# Fitting a helical minibinder to a Streptomyces GntR family regulator

This site on a Streptomyces GntR family transcriptional regulator posed a problem of mixed chemistry. Its strands and loops set nonpolar side chains among charged residues and exposed backbone, so a binder had to cover greasy surface while accommodating polar groups. All structures and binding outcomes here came from computation rather than experiment.

Target sequence: MAYRSSGAGYADVAGHFRARIEDGELAPGDALPSVQEIREQFGVSAKTVSRALGVLKTEGLVVARGALGTVVAEPQTVTSGVDRLPRLARTGRRYGHGEDSTGHRVLFRSAHDPKICRALDVEPGEEVVVRIRTFRQHGRPTSVGVSVYPPRTWSEVSELASEERMNGYFGTVYTERTGREVSAGKRVGYLRLASKDELDALEIRVPDVTPVTVFVTEVVFHDEDGPVAYWEDVYAPDAKIPLPNGE

Starting binder sequence: SFWEFLQGAIALSNTLMINDEPAAKRAENDPDDDDGEERAARIRQTASENAQEFLRIMQGIIEAYDDGDEEAYQAGVDELAAHFKKVIAKQ

Structure prediction before any mutation:
């Protein structure tokens, strides 16, 4: 028996609709009953209904659709950085429906991580540009994206060192200025523990020092002379994980 | 599918880990337990060991899957099940 019903009517209302969505009785695109109908069904105030719907929206289960009211959300697939490239090329838009990013940071750092140094063919201590952002679906964090650029890349594409968001794919500018074509290598996936910064960015609220496992994918981009970028995506544990590319 | 299996395993491991720090804090703050700090340290160490063991087992499963090695894959799945049984029994 999961509920304590004293005074927490919004949780009961939210739980009712959550269960129907989870068991498939309410399918993606289906409209929930109106606020007035829910008030009548549960004997609660409009404020209680509004709070219950807010909980469902925060959980990503429903979305507002104007005159259609509140509808069951489509299941969200988490997109990796590389998966966004065909959409960007085809449409000029990086993000799909309901997707955005926050927490953009640009860091100028001395490379120390042996994996990064090997991936980018840089010596320890060489300066790299690190770009970080948190991707979101309907306001909820789904992944942290990290991209790292060696001197041979950021020296040609100085925009990478700017704190401003990039307007497009770095490879386009790089190719334009160098004449070298950029291709993505094989996407590699693995598990590791999340850092505290990643937990904060993904809004995963756990007691301090709690080990949290996350799935990570990485891709190295190359031109004809070698590596030009390293992209990493760290997925929230509850996100639908994209299948790794086969070969 | 393998990726649904992976997501489920990650979710279960993370769920099992969430209660360790609250338990450690209860132990170290328990006025009736003179050894509470030592017990809290053991709880935290066990949590760290369980998380690392999970990662080791899962890495083996991922490698077996990628290699198409059905024997190694099944052995890894069996090891994972035993791992979770052990962790759950201690709660």
């Amino acid at each position: 028996m999961a509920y304590r019903s004293s005074g927490a009517g919004y949780a009961d209302v939210a739980g009712h609709f959550r269960a129907r969505i989870e068991d498939g009785e309410l399918a993606p695109g289906d409209a929930l009953p109106s606020v007035q109908e829910i008030r009548e069904q549960f004997g609660v105030s409009a404020k209680t209904v509004s709070r219950a719907l807010g909980v469902l929206k925060t959980e990503g289960l429903v979305v507002a659709r104007g005159a259609l009211g509140t509808v069951v959300a489509e299941p969200q697939t988490v997109t990796s950085g590389v998966d966004r490239l065909p959409r960007l090329a085809r449409t000029g838009r990086r993000y799909g429906h309901g997707e955005d990013s926050t927490g953009h940071r640009v860091l100028f750092r001395s490379a120390h991580d042996p994996k990064i140094c090997r991936a980018l063919d840089v010596e320890p201590g060489e300066e790299v540009v690190v770009r970080i952002r948190t991707f979101r679906q309907h306001g909820r964090p789904t992944s942290v994206g990290v991209s790292v650029y060696p001197p041979r890349t950021w020296s040609e594409v100085s925009e990478l060192a700017s704190e401003e968001r990039m307007n497009g794919y770095f490879g386009t500018v790089y190719t334009e200025r160098t004449g070298r074509e950029v291709s993505a290598g094989k996407r590699v996936g693995y598990l590791r523990l999340a850092s505290k910064d990643e937990l904060d960015a993904l809004e995963i609220r756990v007691p301090d020092v709690t080990p949290v496992t996350v799935f990570v994918t990485e891709v190295v981009f190359h031109d004809e002379d070698g590596p030009v970028a390293y992209w990493e995506d760290v997925y929230a544990p509850d996100a639908k994980i994209p299948l790794p590319n086969g070969e | 599918s393998f990726w649904e299996f992976l997501q489920g395993a990650i979710a279960l491991s993370n769920t099992l880990m969430i209660n360790d720090e609250p338990a450690a804090k209860r132990a170290e703050n328990d006025p009736d337990d003179d050894d509470g700090e030592e017990r809290a340290a053991r709880i935290r160490q066990t949590a760290s060991e369980n998380a690392q063991e999970f990662l080791r087992i899962m890495q083996g499963i991922i490698e077996a899957y990628d290699d198409g090695d059905e024997e190694a894959y099944q052995a890894g799945v069996d090891e994972l099940a035993a791992h979770f049984k052990k962790v759950i029994a201690k709660q």

The 91-residue binder engaged through two helices. On helix 1, L6 and I10 met the target's strands, Q7 and N14 hydrogen-bonded to its backbone, and M17, I18, E21 and P22 followed its V206–P211 loop. Helix 2 gathered F54, L55 and M58 around target L191. Each candidate was made from, and compared with, the best design so far, called the template. All edits were in the binder, and residues numbered above 91 belong to the target.

## M17→V

Valine at position 17 of helix 1 left predicted binding unchanged. It rested against target P211 as methionine had, although binder P22 lost contact with P207. A smaller nonpolar side chain apparently sufficed, and the template kept M17.

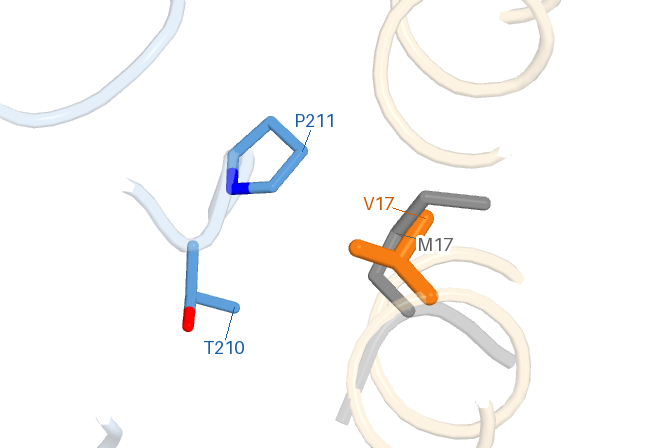
M17→V near target T210 and P211, with the old side chain gray, the new one orange and target residues blue. Here and below, any dashes link polar atoms that lie close in one sampled model; some don't hold up in repeat predictions, and the text doesn't count them.

## I18→Q

With I18→Q in helix 1, predicted binding stayed about the same. Glutamine preserved isoleucine's contact with target V206 and also reached P207. The position seemed to tolerate a polar group, but the edit was not adopted.

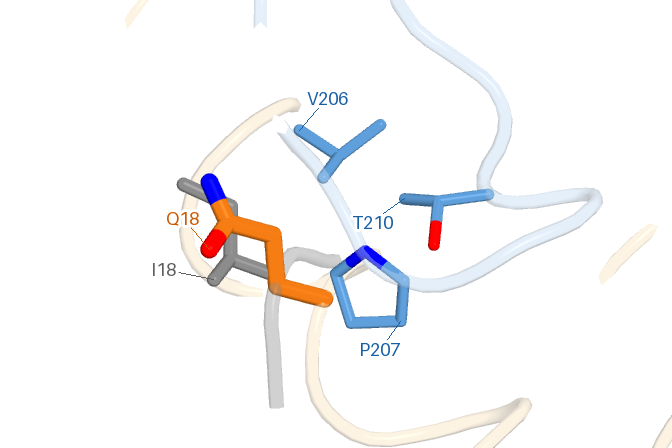
I18→Q beside target V206, P207 and T210.

## I62→Y

The helix 2 edit I62→Y made no appreciable difference to predicted binding. Isoleucine had only grazed target L191, whereas tyrosine lay against G189 and F215 and hydrogen-bonded to the G189 backbone. Binder Q59 also gained contact with Y190 and a hydrogen bond to the L191 backbone. The contacts did not explain why these additions brought no benefit, and I62 stayed.

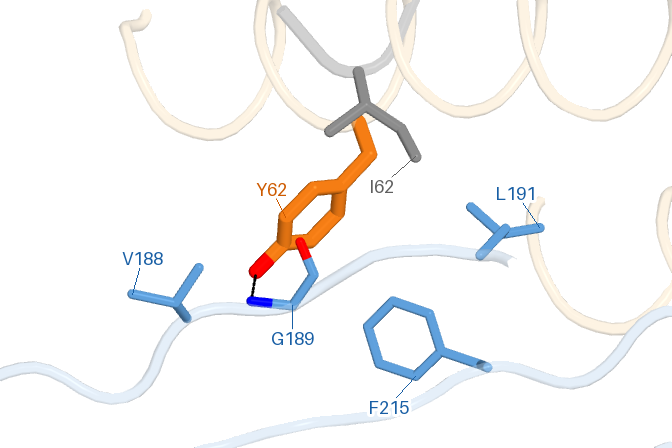
I62→Y with target V188, G189, L191 and F215.

## L6→P

L6→P was predicted to destabilize the complex severely. Leucine had bridged target L191 and F215, and the candidate could not be placed reliably. Proline lacks a backbone amide hydrogen, so it probably disturbed helix 1 as well as removing nonpolar packing.

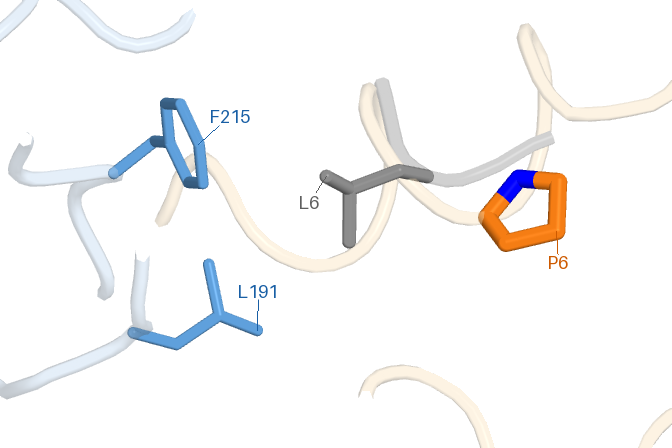
L6→P laid onto the template's pose, near target L191 and F215.

## F54→Y

Predicted binding fell sharply with F54→Y in helix 2. Phenylalanine had touched target L191 and T213, but tyrosine kept only T213. Binder A51 also lost P211, while I10 gained P237. The added hydroxyl may have been hard to accommodate, shifting the ring away from the target leucine.

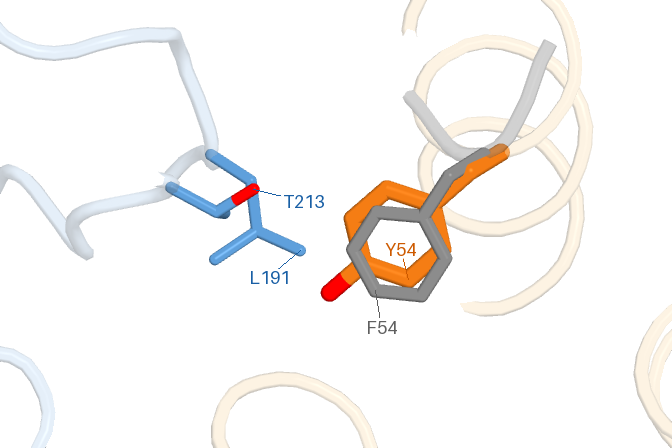
F54→Y beside target L191 and T213.

## E21→I

E21→I in helix 1 was neutral for predicted binding. Glutamate had lain along target P207 and V209; isoleucine retained only P207, which binder P22 no longer touched. Neither the charge nor the lost contacts appeared essential, and the template stood.

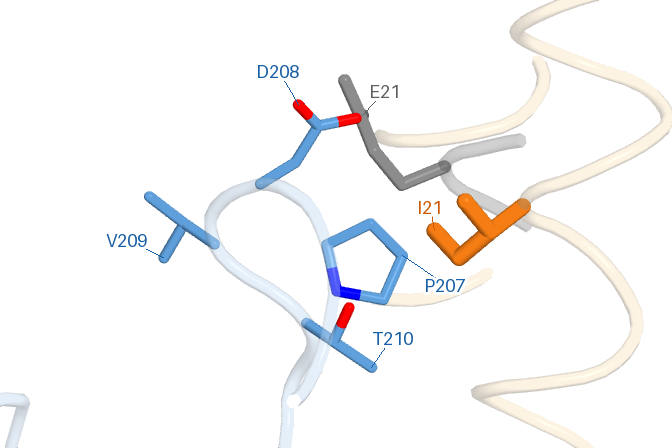
E21→I along target P207, D208, V209 and T210.

## M17→K

M17→K greatly reduced predicted binding. Methionine had covered target P211, while the lysine candidate had no dependable bound arrangement. Since valine had been tolerated, the likely cause was placing a charge against this nonpolar surface.

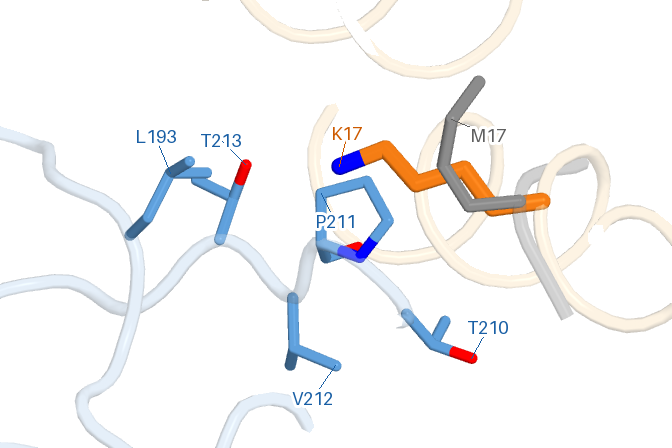
M17→K laid onto the template's pose, with target L193 and T210–T213.

## I10→P

A large predicted destabilization followed I10→P. Isoleucine had sat against target L191 and T213, and the candidate's placement was too uncertain to assign contacts. Proline plausibly both distorted helix 1 and left that strand surface uncovered.

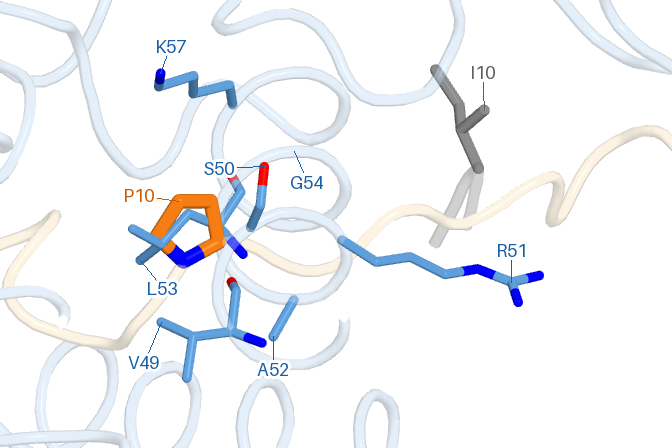
I10→P laid onto the template's pose, with target V49–G54 and K57 drawn.

## M58→H

Predicted binding was much reduced by M58→H in helix 2. Histidine still contacted target L191, as methionine had, but binder L6 lost its hold on that residue. A new hydrogen bond from binder Y65 to E247 did not compensate. A rigid, polar ring probably suited this nonpolar cluster less well than flexible methionine.

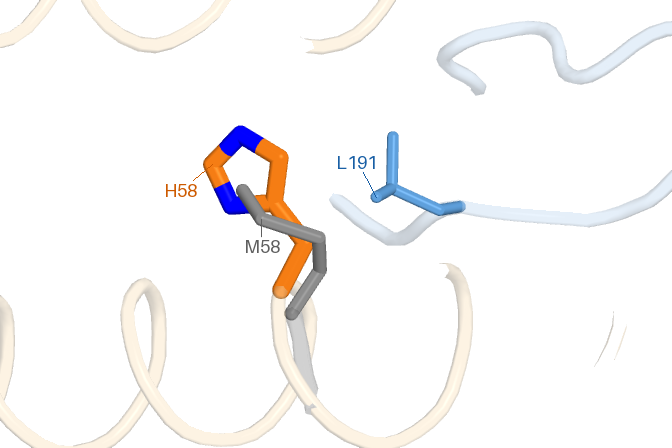
M58→H next to target L191.

## I18→V

Shortening I18 to valine left predicted binding essentially unchanged. Its contact moved from target V206 to P207, while binder E21 lost P207 and I10 gained P237. Together with the glutamine result, this suggested a permissive position. The template kept isoleucine.

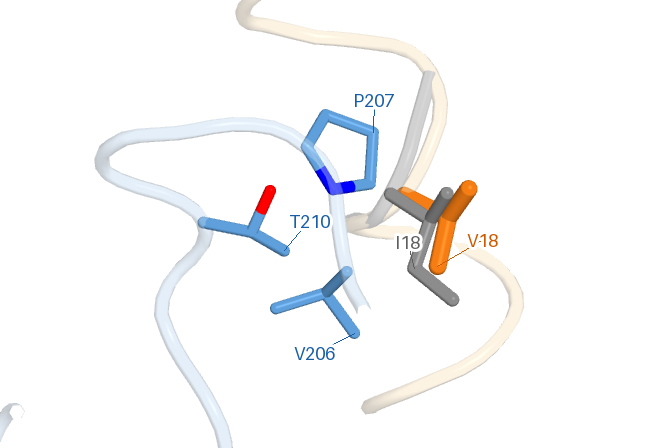
I18→V near target V206, P207 and T210, with the old binder laid onto the new pose.

## P22→L

P22→L improved predicted binding, and this candidate became the template. Leucine met target P207 just as proline had, while binder I18 gained contact with P207 and E21 with D208. Removing a proline may have let this part of helix 1 settle more comfortably along the target loop.

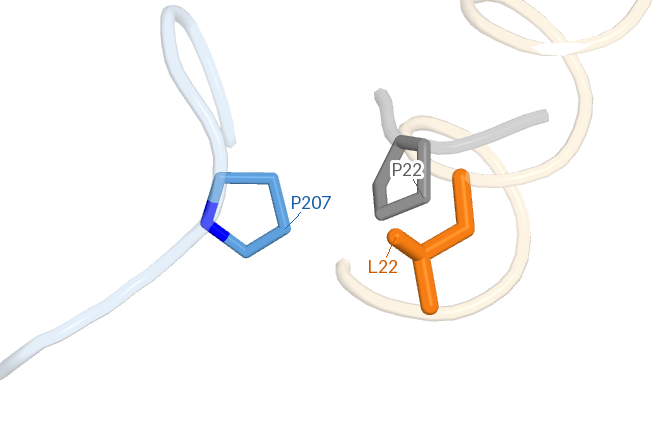
P22→L beside target P207.

## I10→S

I10→S was predicted to destabilize the complex. Serine only brushed target L191 and T213, where isoleucine had fitted closely, and binder L6 lost both L191 and F215. The small polar side chain apparently lacked the bulk to fill this space and support its neighbour.

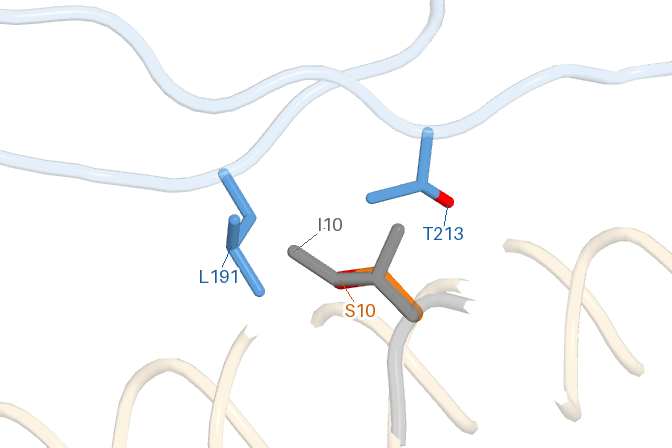
I10→S near target L191 and T213, with the old binder laid onto the new pose.

## W3→R

W3→R, early in helix 1, was predicted to stabilize the complex and was carried forward alongside L22. In the template, tryptophan had leaned on target K240 and I241. Arginine lay against K240, L243 and E247 and hydrogen-bonded to the I241 backbone. Binder Q7 also gained a hydrogen bond to that backbone, L6 reached I241, and N14 added packing against T213. A flexible hydrogen-bond donor seemed to suit this loop, with acidic E247 perhaps offsetting the nearby positive charge of K240.

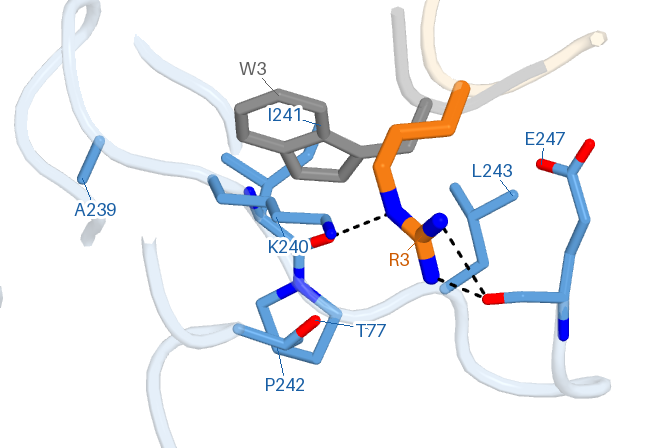
W3→R among target T77, A239–L243 and E247.

## L55→Y

Replacing L55 with tyrosine in helix 2 reduced predicted binding. Tyrosine kept leucine's contacts with target L191, R192 and L193, and added packing and a hydrogen bond at T213. Binder E21 gained T210, but L6 lost L191, I10 lost T213 and I18 lost V206. The larger ring may have made its contacts at the expense of helix 1.

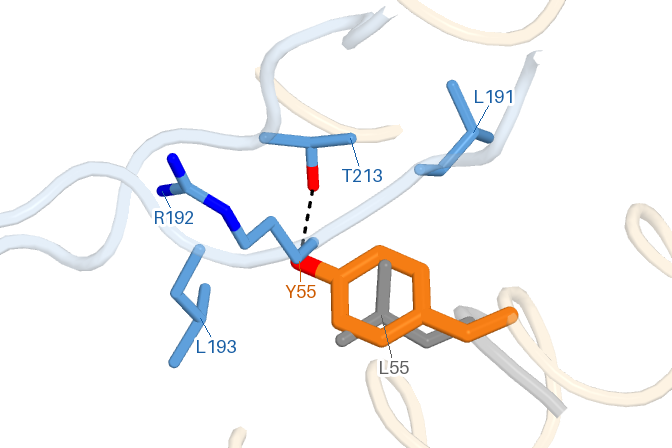
L55→Y with target L191, R192, L193 and T213.

## S1→K

Predicted binding held steady with S1→K at the binder's N-terminus. Serine had touched and hydrogen-bonded to target E247, whereas lysine found no lasting partner despite its complementary charge. That terminal bond probably contributed little, and serine remained.

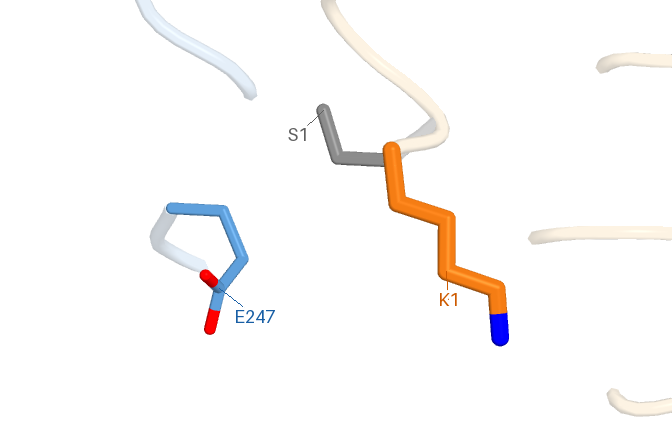
S1→K near target E247.

## E21→D

E21→D produced no clear change in predicted binding. Aspartate kept glutamate's contacts with target P207 and V209, added D208 and T210, and hydrogen-bonded to the D208–T210 backbone and the T210 side chain. Binder K25 also engaged P207 and D208, while I18 lost V206. Repulsion from D208 and the cost of shedding water may have cancelled the gains. The edit was not retained.

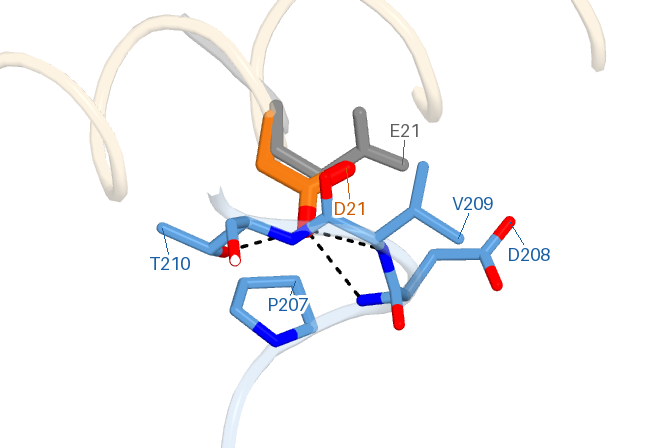
E21→D along target P207, D208, V209 and T210.

## L6→Q

With L6→Q, predicted binding was reduced. Leucine had contacted target L191, F215 and I241, and glutamine kept only F215. Binder F2 lost L243, and R3 lost K240 and its bond to the I241 backbone, although L55 gained T213. Because glutamine generally suits helices, this pointed to a need for nonpolar packing at position 6.

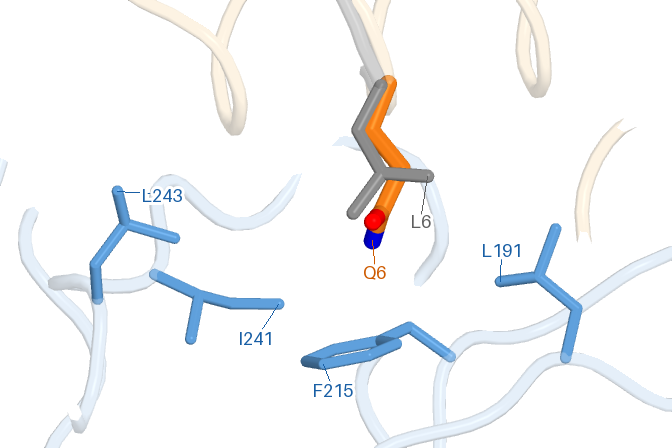
L6→Q among target L191, F215, I241 and L243.

## L22→I

L22→I left predicted binding about level, so leucine stayed. Isoleucine scarcely reached target P207, against which leucine had rested. This suggested that the earlier gain at position 22 owed more to removing proline than to that contact.

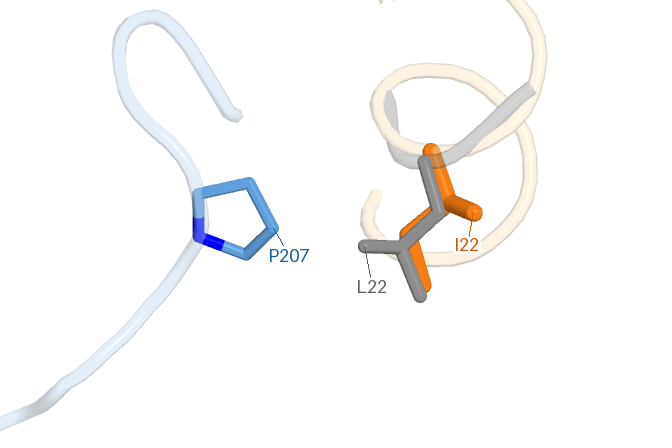
L22→I beside target P207.

## W3→R + P22→L

The best design overall carried W3→R + P22→L. Its predicted binding was greatly improved over the start, and its interface was modelled with confidence.

Final binder sequence: SFREFLQGAIALSNTLMINDELAAKRAENDPDDDDGEERAARIRQTASENAQEFLRIMQGIIEAYDDGDEEAYQAGVDELAAHFKKVIAKQ

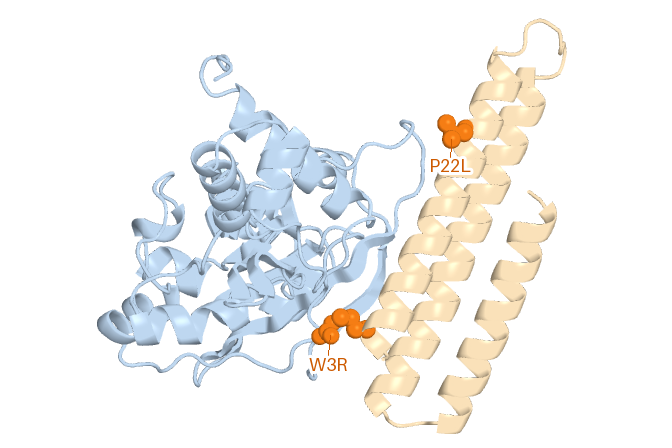
The final complex, with the target pale blue, the binder pale orange and the side chains from W3→R + P22→L as orange spheres.

The predictions favored a nonpolar core of binder L6, I10, F54, L55 and M58 over target L191 and its neighbours T213 and F215. That meant aliphatic bulk at 6, 10 and 55, a ring without a hydroxyl at 54, and a flexible nonpolar chain at 58. Beside this core, arginine was preferred to tryptophan at 3. Binder Q7 and N14 supplied hydrogen bonds to the target backbone, though neither was varied.

Along the target's V206–P211 loop, the predictions favored methionine or valine at binder position 17 and leucine or isoleucine at 22, while 18 and 21 accepted varied chemistry. They argued against proline at 6, 10 or 22, lysine at 17, and polar substitutions in the core. Extra hydrogen bonds from positions 21 and 62 brought no predicted advantage.